# Design review: an antibody Fv against a DUF1659 protein

The starting design is an antibody Fv modelled against a DUF1659 domain-containing protein from Phascolarctobacterium, mainly along a helical face. All structures and outcomes here are computed, with no experimental confirmation.

Target sequence: MKGAENMTVSKNPTSLKLSMDVENGTNSLGAMQTKSTSVGSVRLDAEAAKCLAVTEAIGELMSHAVVNVYVTEKAELDKAE

Starting design: VH: QVQLVQSGAEVKKPGSSVKVSCKASGGSFSDFVISWVRQAPGQGLEWMGSILPLFQMTNYAQKFQGRVTITADESTSTAYMELSSLRSEDTAVYYCARSRNRAFPHWGQGTLVTVSS VL: DIQMTQSPSSVSASVGDRVTITCRASQGIRDYLNWYQQKPGKAPKLLIYAASNLQSGVPSRFSGSGSGTDFTLTISSLQPEDFATYYCQQSFNGYTFGQGTKVEIK

Backbone model:
Amino acid sequence: MKGAENMTVSKNPTSLKLSMDVENGTNSLGAMQTKSTSVGSVRLDAEAAKCLAVTEAIGELMSHAVVNVYVTEKAELDKAE
Amino acid sequence: QVQLVQSGAEVKKPGSSVKVSCKASGGSFSDFVISWVRQAPGQGLEWMGSILPLFQMTNYAQKFQGRVTITADESTSTAYMELSSLRSEDTAVYYCARSRNRAFPHWGQGTLVTVSS
Amino acid sequence: DIQMTQSPSSVSASVGDRVTITCRASQGIRDYLNWYQQKPGKAPKLLIYAASNLQSGVPSRFSGSGSGTDFTLTISSLQPEDFATYYCQQSFNGYTFGQGTKVEIK
């Protein structure tokens, strides 16, 4: 997408993805390490509380201690007329 | 209110398979872990495996790996547990349970499976 | 798999007694430890989750404590309806139950 003189650019969300950081051992200094793990895609209108609950259920099932939960939005940038 | 209703009692011969159903109602299905636990007569509780229906993700107890298959049908809110190569020591009551807070507050009524010649 | 060892195997007690049941994990499980009560012919009933949290609808005479590998369920004053079998369960990695503790009338 080119920058535009006198143009309006819109941002159109196309997907929301969940991911989590799980505990992944300790380093040589004894500090807890984390690993980023993909959860999956969710509806654009998904509530944050529901996303958190689903992600914690996955951590439970996969025997992971969940540290953080993230929502990543992918959006299209379009030139408006 | 969450309710879990299981299929009826079964009598099976050694070497065959059994498939027990667990229908959930009164709450969400796909985004909660469903687990299968059995109890042989006079014995303790033994976890067999679990599923998260939303992603069809499973985790099986090592003892049952290769003999148990857990599936879920989101459209009917029903989980299934199939145990193959049945032996007499598989005679037990089989329960389904739904997780909350890494614990099982909701249980099905149990399904007696009897394995005899 | 994580092994869970309960003790004692059985307790003979009277109404009003304080009953203590212990559960030991073969490795650290943080506070991911649950307690259940089961009566004959019935599904288990959740009492305590995350080592010390009382499940909704469970009487306050039940309490749980511990972390890591050693956990305790306490019934402060035993009631007639508390004669049952009690199970601990770890939920740190999979779900493993202890062998059970039967609480019987003395």

Numbering is sequential along each chain and follows no antibody scheme.

VH V33 of CDR-H1 and L52, L54, F55, M57 and N59 of CDR-H2 cover a hydrophobic strip made of target V54, A57, I58, L61 and M62. Beside it, VH S99 and VL Y95 hydrogen-bond to target E60, while VH R102, VL N93 and VL G94 engage the loop at target S63 and H64. Salt bridges join VH D31 to target K50 and VL R30 to target E23. This design is the first lead.

## 1. VL N93R

VL N93, in CDR-L3, hydrogen-bonds to target S63 and packs against it. The N93R mutation is predicted to spare affinity for the target. Arginine keeps the packing but drops the bond, while VH R102 gains one to the backbone of target G59. The original bond appears dispensable or easily offset. The lead is unchanged.

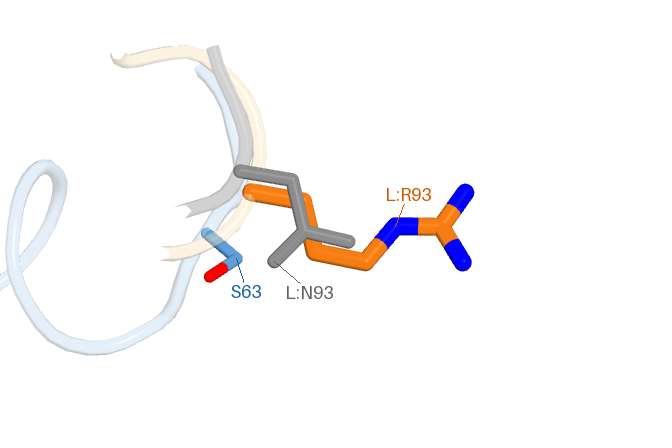
VL N93R beside target S63, with the old side chain gray, the new one orange and the target blue. These views use one predicted model apiece and draw its polar contacts as dashes; the text follows the consensus of the predictions, so the two can differ.

## 2. VH L52H

VH L52, in CDR-H2, rests on target A57 and I58. As a result of L52H, predicted affinity decreases, and the mutation is dropped. The model cannot place the binder reliably, so no new contacts can be read. A polar, rigid ring probably fits poorly against this aliphatic patch.

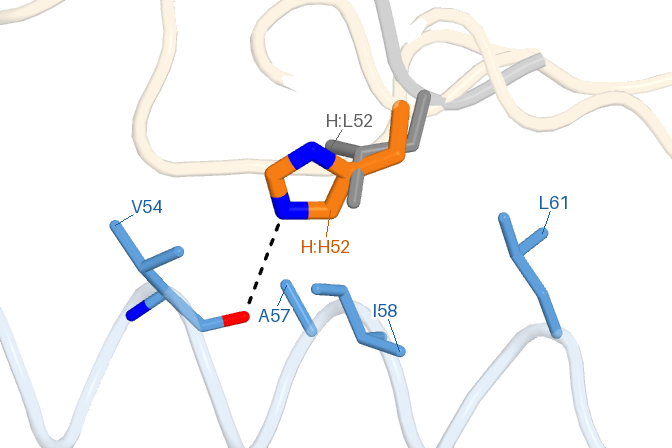
VH L52H with target V54, A57, I58 and L61.

## 3. VH L52I and R102E

This variant changes VH L52 again, along with VH R102 of CDR-H3, which packs on target E60 and hydrogen-bonds to the backbone of target H64. Swapping in L52I and R102E is expected to leave a weaker binder, so neither is kept. The binding mode is uncertain. Glutamate could be repelled by target E60, but the two mutations' effects cannot be separated.

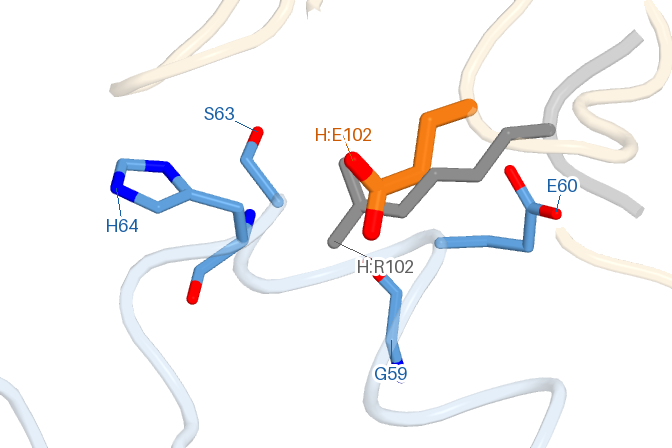
VH R102E with target G59, E60, S63 and H64.

## 4. VH L54V

VH L54, in CDR-H2, packs against target V54. With L54V, predicted binding is likely on par with the current lead, which stays. The shorter valine only grazes target V54, but VH F55 now packs there and may make up the difference.

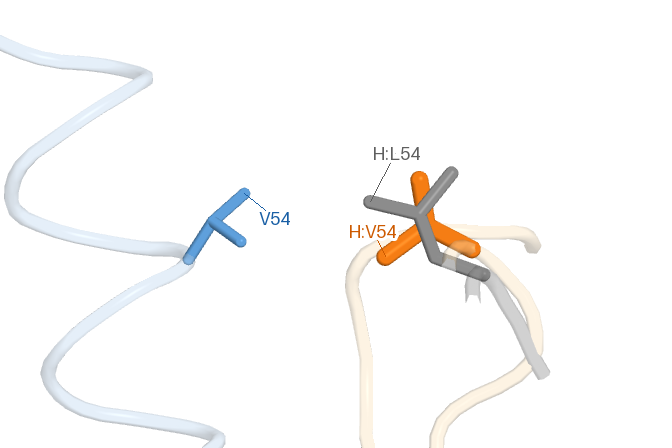
VH L54V beside target V54.

## 5. VL G94K

VL G94, in CDR-L3, hydrogen-bonds to target S63 through its backbone. Against the target, the G94K form is predicted to perform as well as the current lead and does not replace it. The bond survives, as a main-chain interaction can when the side chain changes. VH R102 also gains a bond to the backbone of target G59.

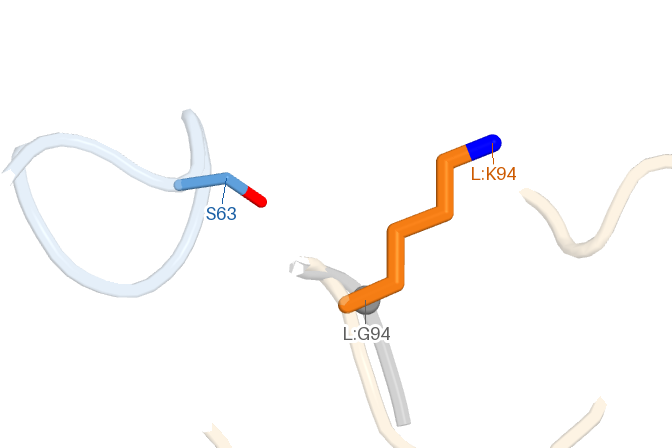
VL G94K beside target S63.

## 6. VH I51V

VH I51, in CDR-H2, makes only glancing contact with target L61. For binding to the target, I51V is computed to be neutral, and it is set aside. Valine is just as marginal, which suggests that this side chain contributes little directly.

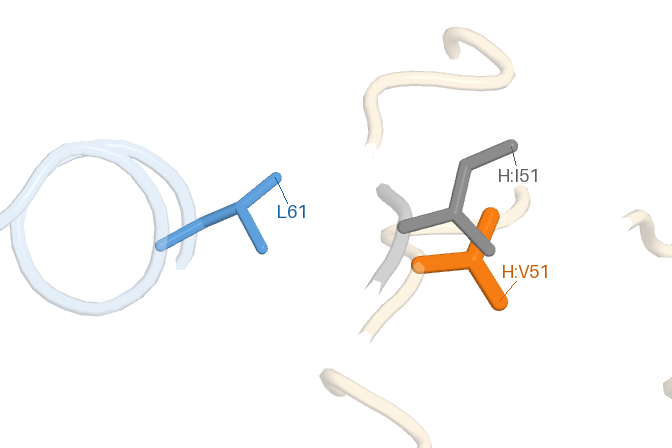
VH I51V near target L61.

## 7. VH I51L and S99H

VH I51 skims target L61, and VH S99, in CDR-H3, hydrogen-bonds to target E60. The paired I51L and S99H mutations leave predicted affinity about the same, and the lead stands. Leucine remains peripheral, while histidine, also a donor, preserves the bond to E60. VH R102 gains a backbone bond to that glutamate and VL G94 loses its bond to target S63, possibly an even trade.

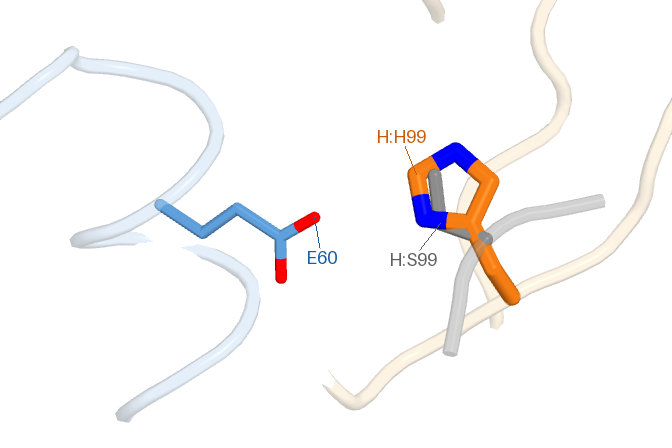
VH S99H beside target E60.

## 8. VH F32K and R102F

VH F32, in CDR-H1, has no persistent target contact, whereas VH R102 engages target E60 and H64. With F32K and R102F together, predicted affinity holds, and neither is carried forward.

Lysine also makes no lasting contact. Phenylalanine packs on target G59, E60 and V66 and bonds to E60 through its backbone. VH M57, N59 and N101 gain contacts around target E60 to M62, but VH L54 loses its packing, VH S99 its hydrogen bond and VL R30 its salt bridge. These gains and losses may cancel.

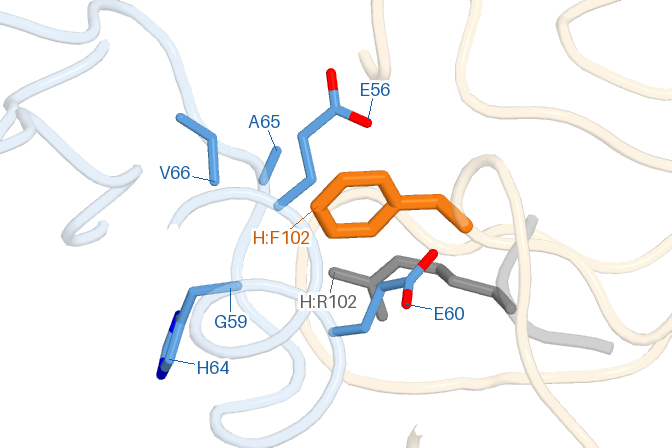
VH R102F with target E56, G59, E60, H64, A65 and V66.

## 9. VH V33I and S50G

VH V33 packs on target A57 and L61, and VH S50, in CDR-H2, brushes L61. Swapping in V33I and S50G yields a stronger predicted binder, which becomes the current lead.

Isoleucine keeps both contacts and extends to target E60. Glycine remains at the fringe of target L61, on which VH M57 now packs. Extra hydrophobic reach and the removal of a hydroxyl may let the surfaces close more snugly, though this variant cannot divide the credit.

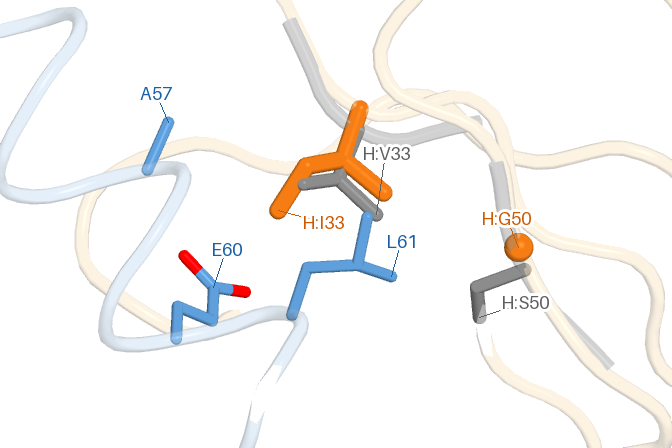
VH V33I and S50G with target A57, E60 and L61.

## 10. VH L52Y

In the current lead, VH L52 packs on target I58. With L52Y, the binder is predicted to be looser, and the mutation is dropped. Tyrosine reaches target V54, A57 and I58, but VH L54 loses its hold on target V54. The ring probably crowds its neighbour, so touching more residues need not mean fitting better.

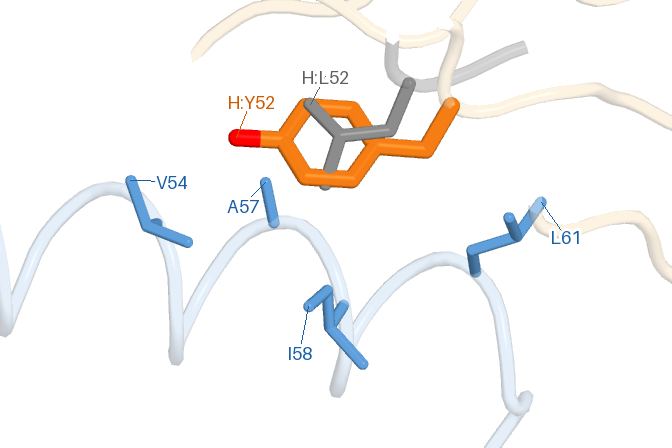
VH L52Y with target V54, A57, I58 and L61.

## 11. VH R102F

VH R102 now packs on target E60, bonds to it through its backbone and hydrogen-bonds to the backbone of target H64. The R102F form is predicted to perform far worse than the current lead and is discarded. No dependable binding mode emerges. Losing a flexible, positive donor beside E60 may matter, but the same substitution was tolerated alongside F32K in the starting design. The effect seems to depend on context, in a way the contacts do not explain.

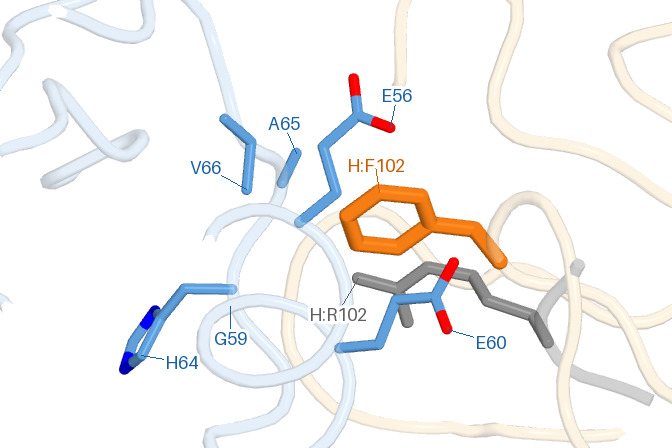
VH R102F with target E56, G59, E60, H64, A65 and V66.

## 12. VH L54W

VH L54 still packs on target V54 alone. For predicted binding, L54W is beneficial, and this variant becomes the current lead. Tryptophan spans target V42, K50 and V54, while VH L52 regains target A57 and VH F55 reaches target G40. Since valine was neutral here, the gain likely comes from the broad indole covering surface that smaller side chains leave open.

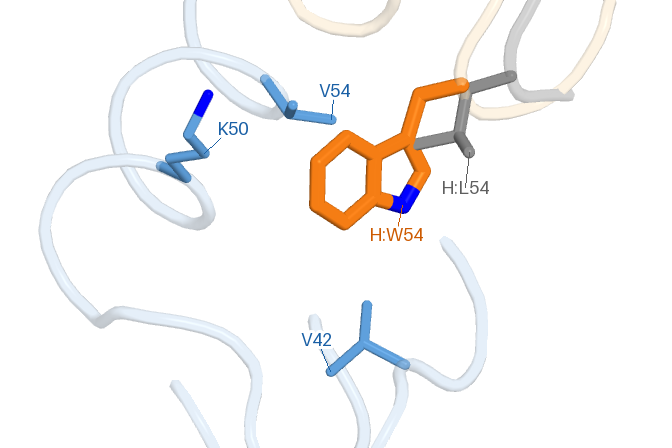
VH L54W with target V42, K50 and V54.

## 13. VH L52V

VH L52 again lies on target A57 and I58. The L52V mutation boosts predicted affinity and is carried forward. Valine keeps both contacts and adds target L61. Framework residue VH W47 also packs on L61, and VH D31 on target A53 and V54, although VH S99 loses its bond to target E60. A compact aliphatic side chain probably lets the helix settle closer, consistent with the poorer results for histidine and tyrosine.

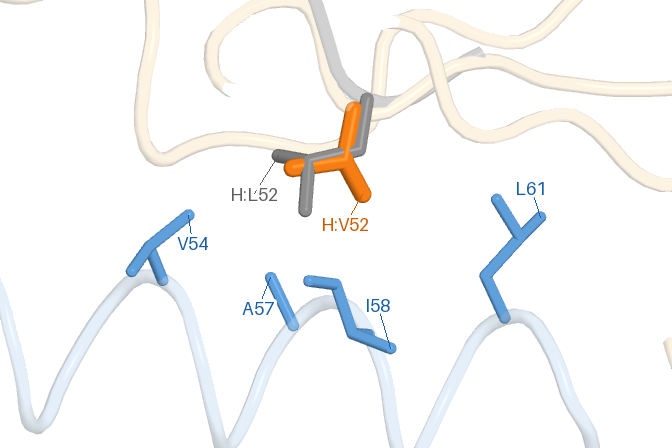
VH L52V with target V54, A57, I58 and L61.

## 14. VH F55L

VH F55, in CDR-H2, now sits between helix residues V54 and I58 of the target and its strand and loop residues L18, V39, G40 and V42. As a result of F55L, predicted affinity decreases sharply, and the lead stays. The model finds no reliable placement. Leucine is hydrophobic too, so the site probably needs the size and flat shape of the ring.

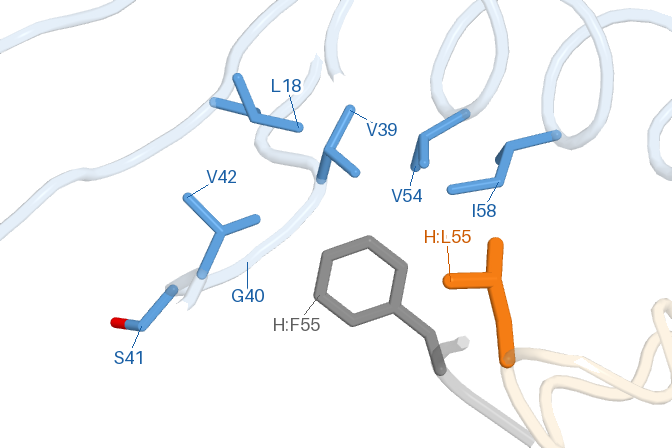
VH F55L with target L18, V39, G40, S41, V42, V54 and I58.

## 15. VH F55D and R100I

VH F55 occupies that same pocket, and VH R100, in CDR-H3, packs on target A53. Swapping in F55D and R100I is expected to leave a far weaker binder, and both are dropped.

Aspartate retains only target I58, and isoleucine just grazes target E60. VH W47 loses target L61 and VH W54 loses target A46 and K50, although VH S30 gains a hydrogen bond to K50. Given the leucine result, replacing the ring with a small charged group is a likely cause, but R100I may contribute.

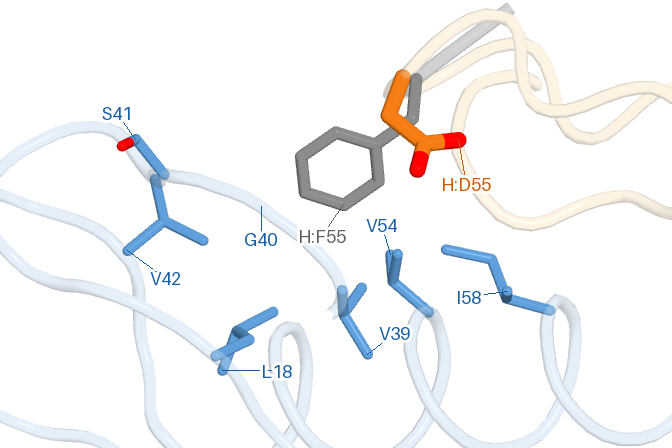
VH F55D with target L18, V39, G40, S41, V42, V54 and I58.

## 16. VH D31H

VH D31, in CDR-H1, now packs on target A53 and V54. With D31H, predicted binding is likely level with the current lead, which is retained. Histidine packs on target K50 and V54, while VH S28 loses a hydrogen bond to K50 and VH R102 its backbone bond to target E60. A negative charge seems unnecessary here in this background.

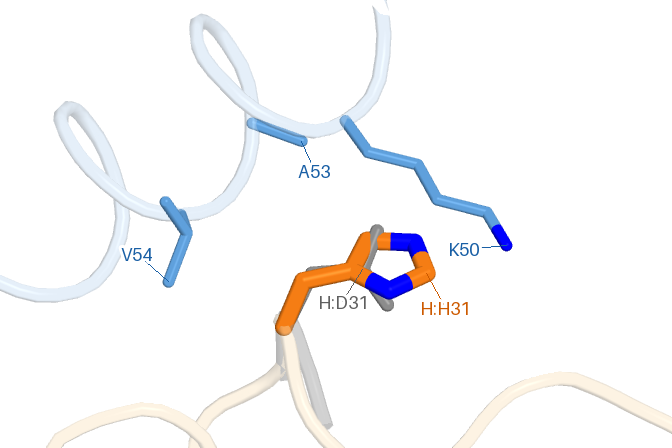
VH D31H with target K50, A53 and V54.

## 17. VH G50S

VH G50 lies at the edge of target L61, and G50S restores the starting residue. This form is predicted to perform worse than the current lead, so glycine stays. Serine is equally marginal, but VH W47 loses target L61, VH N59 loses target M62 and VL G94 loses its bond to target S63. Glycine thus helps in this background, probably by leaving its neighbours room to pack.

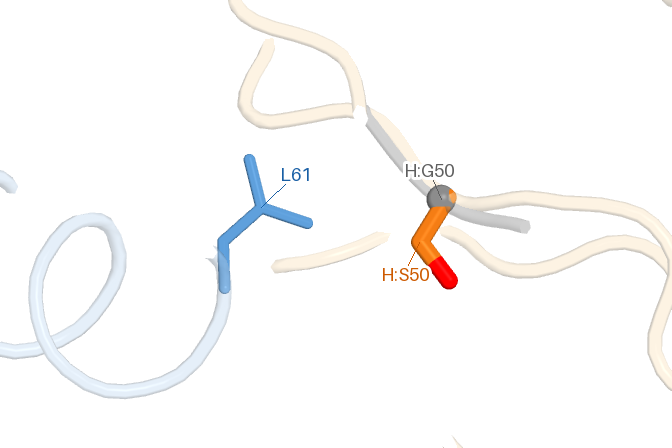
VH G50S near target L61.

## The final design and what the target wants

The best design is variant 13, carrying VH V33I, S50G, L52V and L54W with VL unchanged. It is predicted to bind far better than the start, with a confidently modelled interface.

Final design: VH: QVQLVQSGAEVKKPGSSVKVSCKASGGSFSDFIISWVRQAPGQGLEWMGGIVPWFQMTNYAQKFQGRVTITADESTSTAYMELSSLRSEDTAVYYCARSRNRAFPHWGQGTLVTVSS VL: DIQMTQSPSSVSASVGDRVTITCRASQGIRDYLNWYQQKPGKAPKLLIYAASNLQSGVPSRFSGSGSGTDFTLTISSLQPEDFATYYCQQSFNGYTFGQGTKVEIK

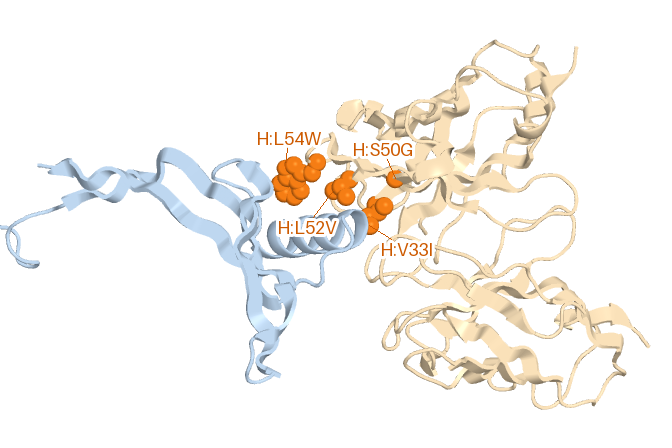
The final complex, with the target pale blue, the binder pale orange and the side chains that differ from the start as orange spheres.

The predictions favor close hydrophobic packing along target V54, A57, I58 and L61, with side chains sized to each site. Near A57 and L61, that means compact valine at VH 52 and glycine at VH 50. Isoleucine at VH 33 fits too, though its contribution is never isolated. Toward the target's strands, large aromatics are favored: tryptophan at VH 54 over target V42, A46, K50 and V54, and phenylalanine at VH 55 in the pocket beside target L18 and V39.

On the polar flank, the predictions favor keeping VH R102 against target E60 and H64. VH N101 and VL Y95 also bond to E60, and VL R30 pairs with target E23, though these three are untested. VH 31, 51 and 99 and VL 93 and 94 tolerate the substitutions tried without a predicted gain.

The predictions argue against rings at VH 52, smaller or charged residues at VH 55, serine at VH 50, and replacing VH R102 without rechecking the surrounding interface.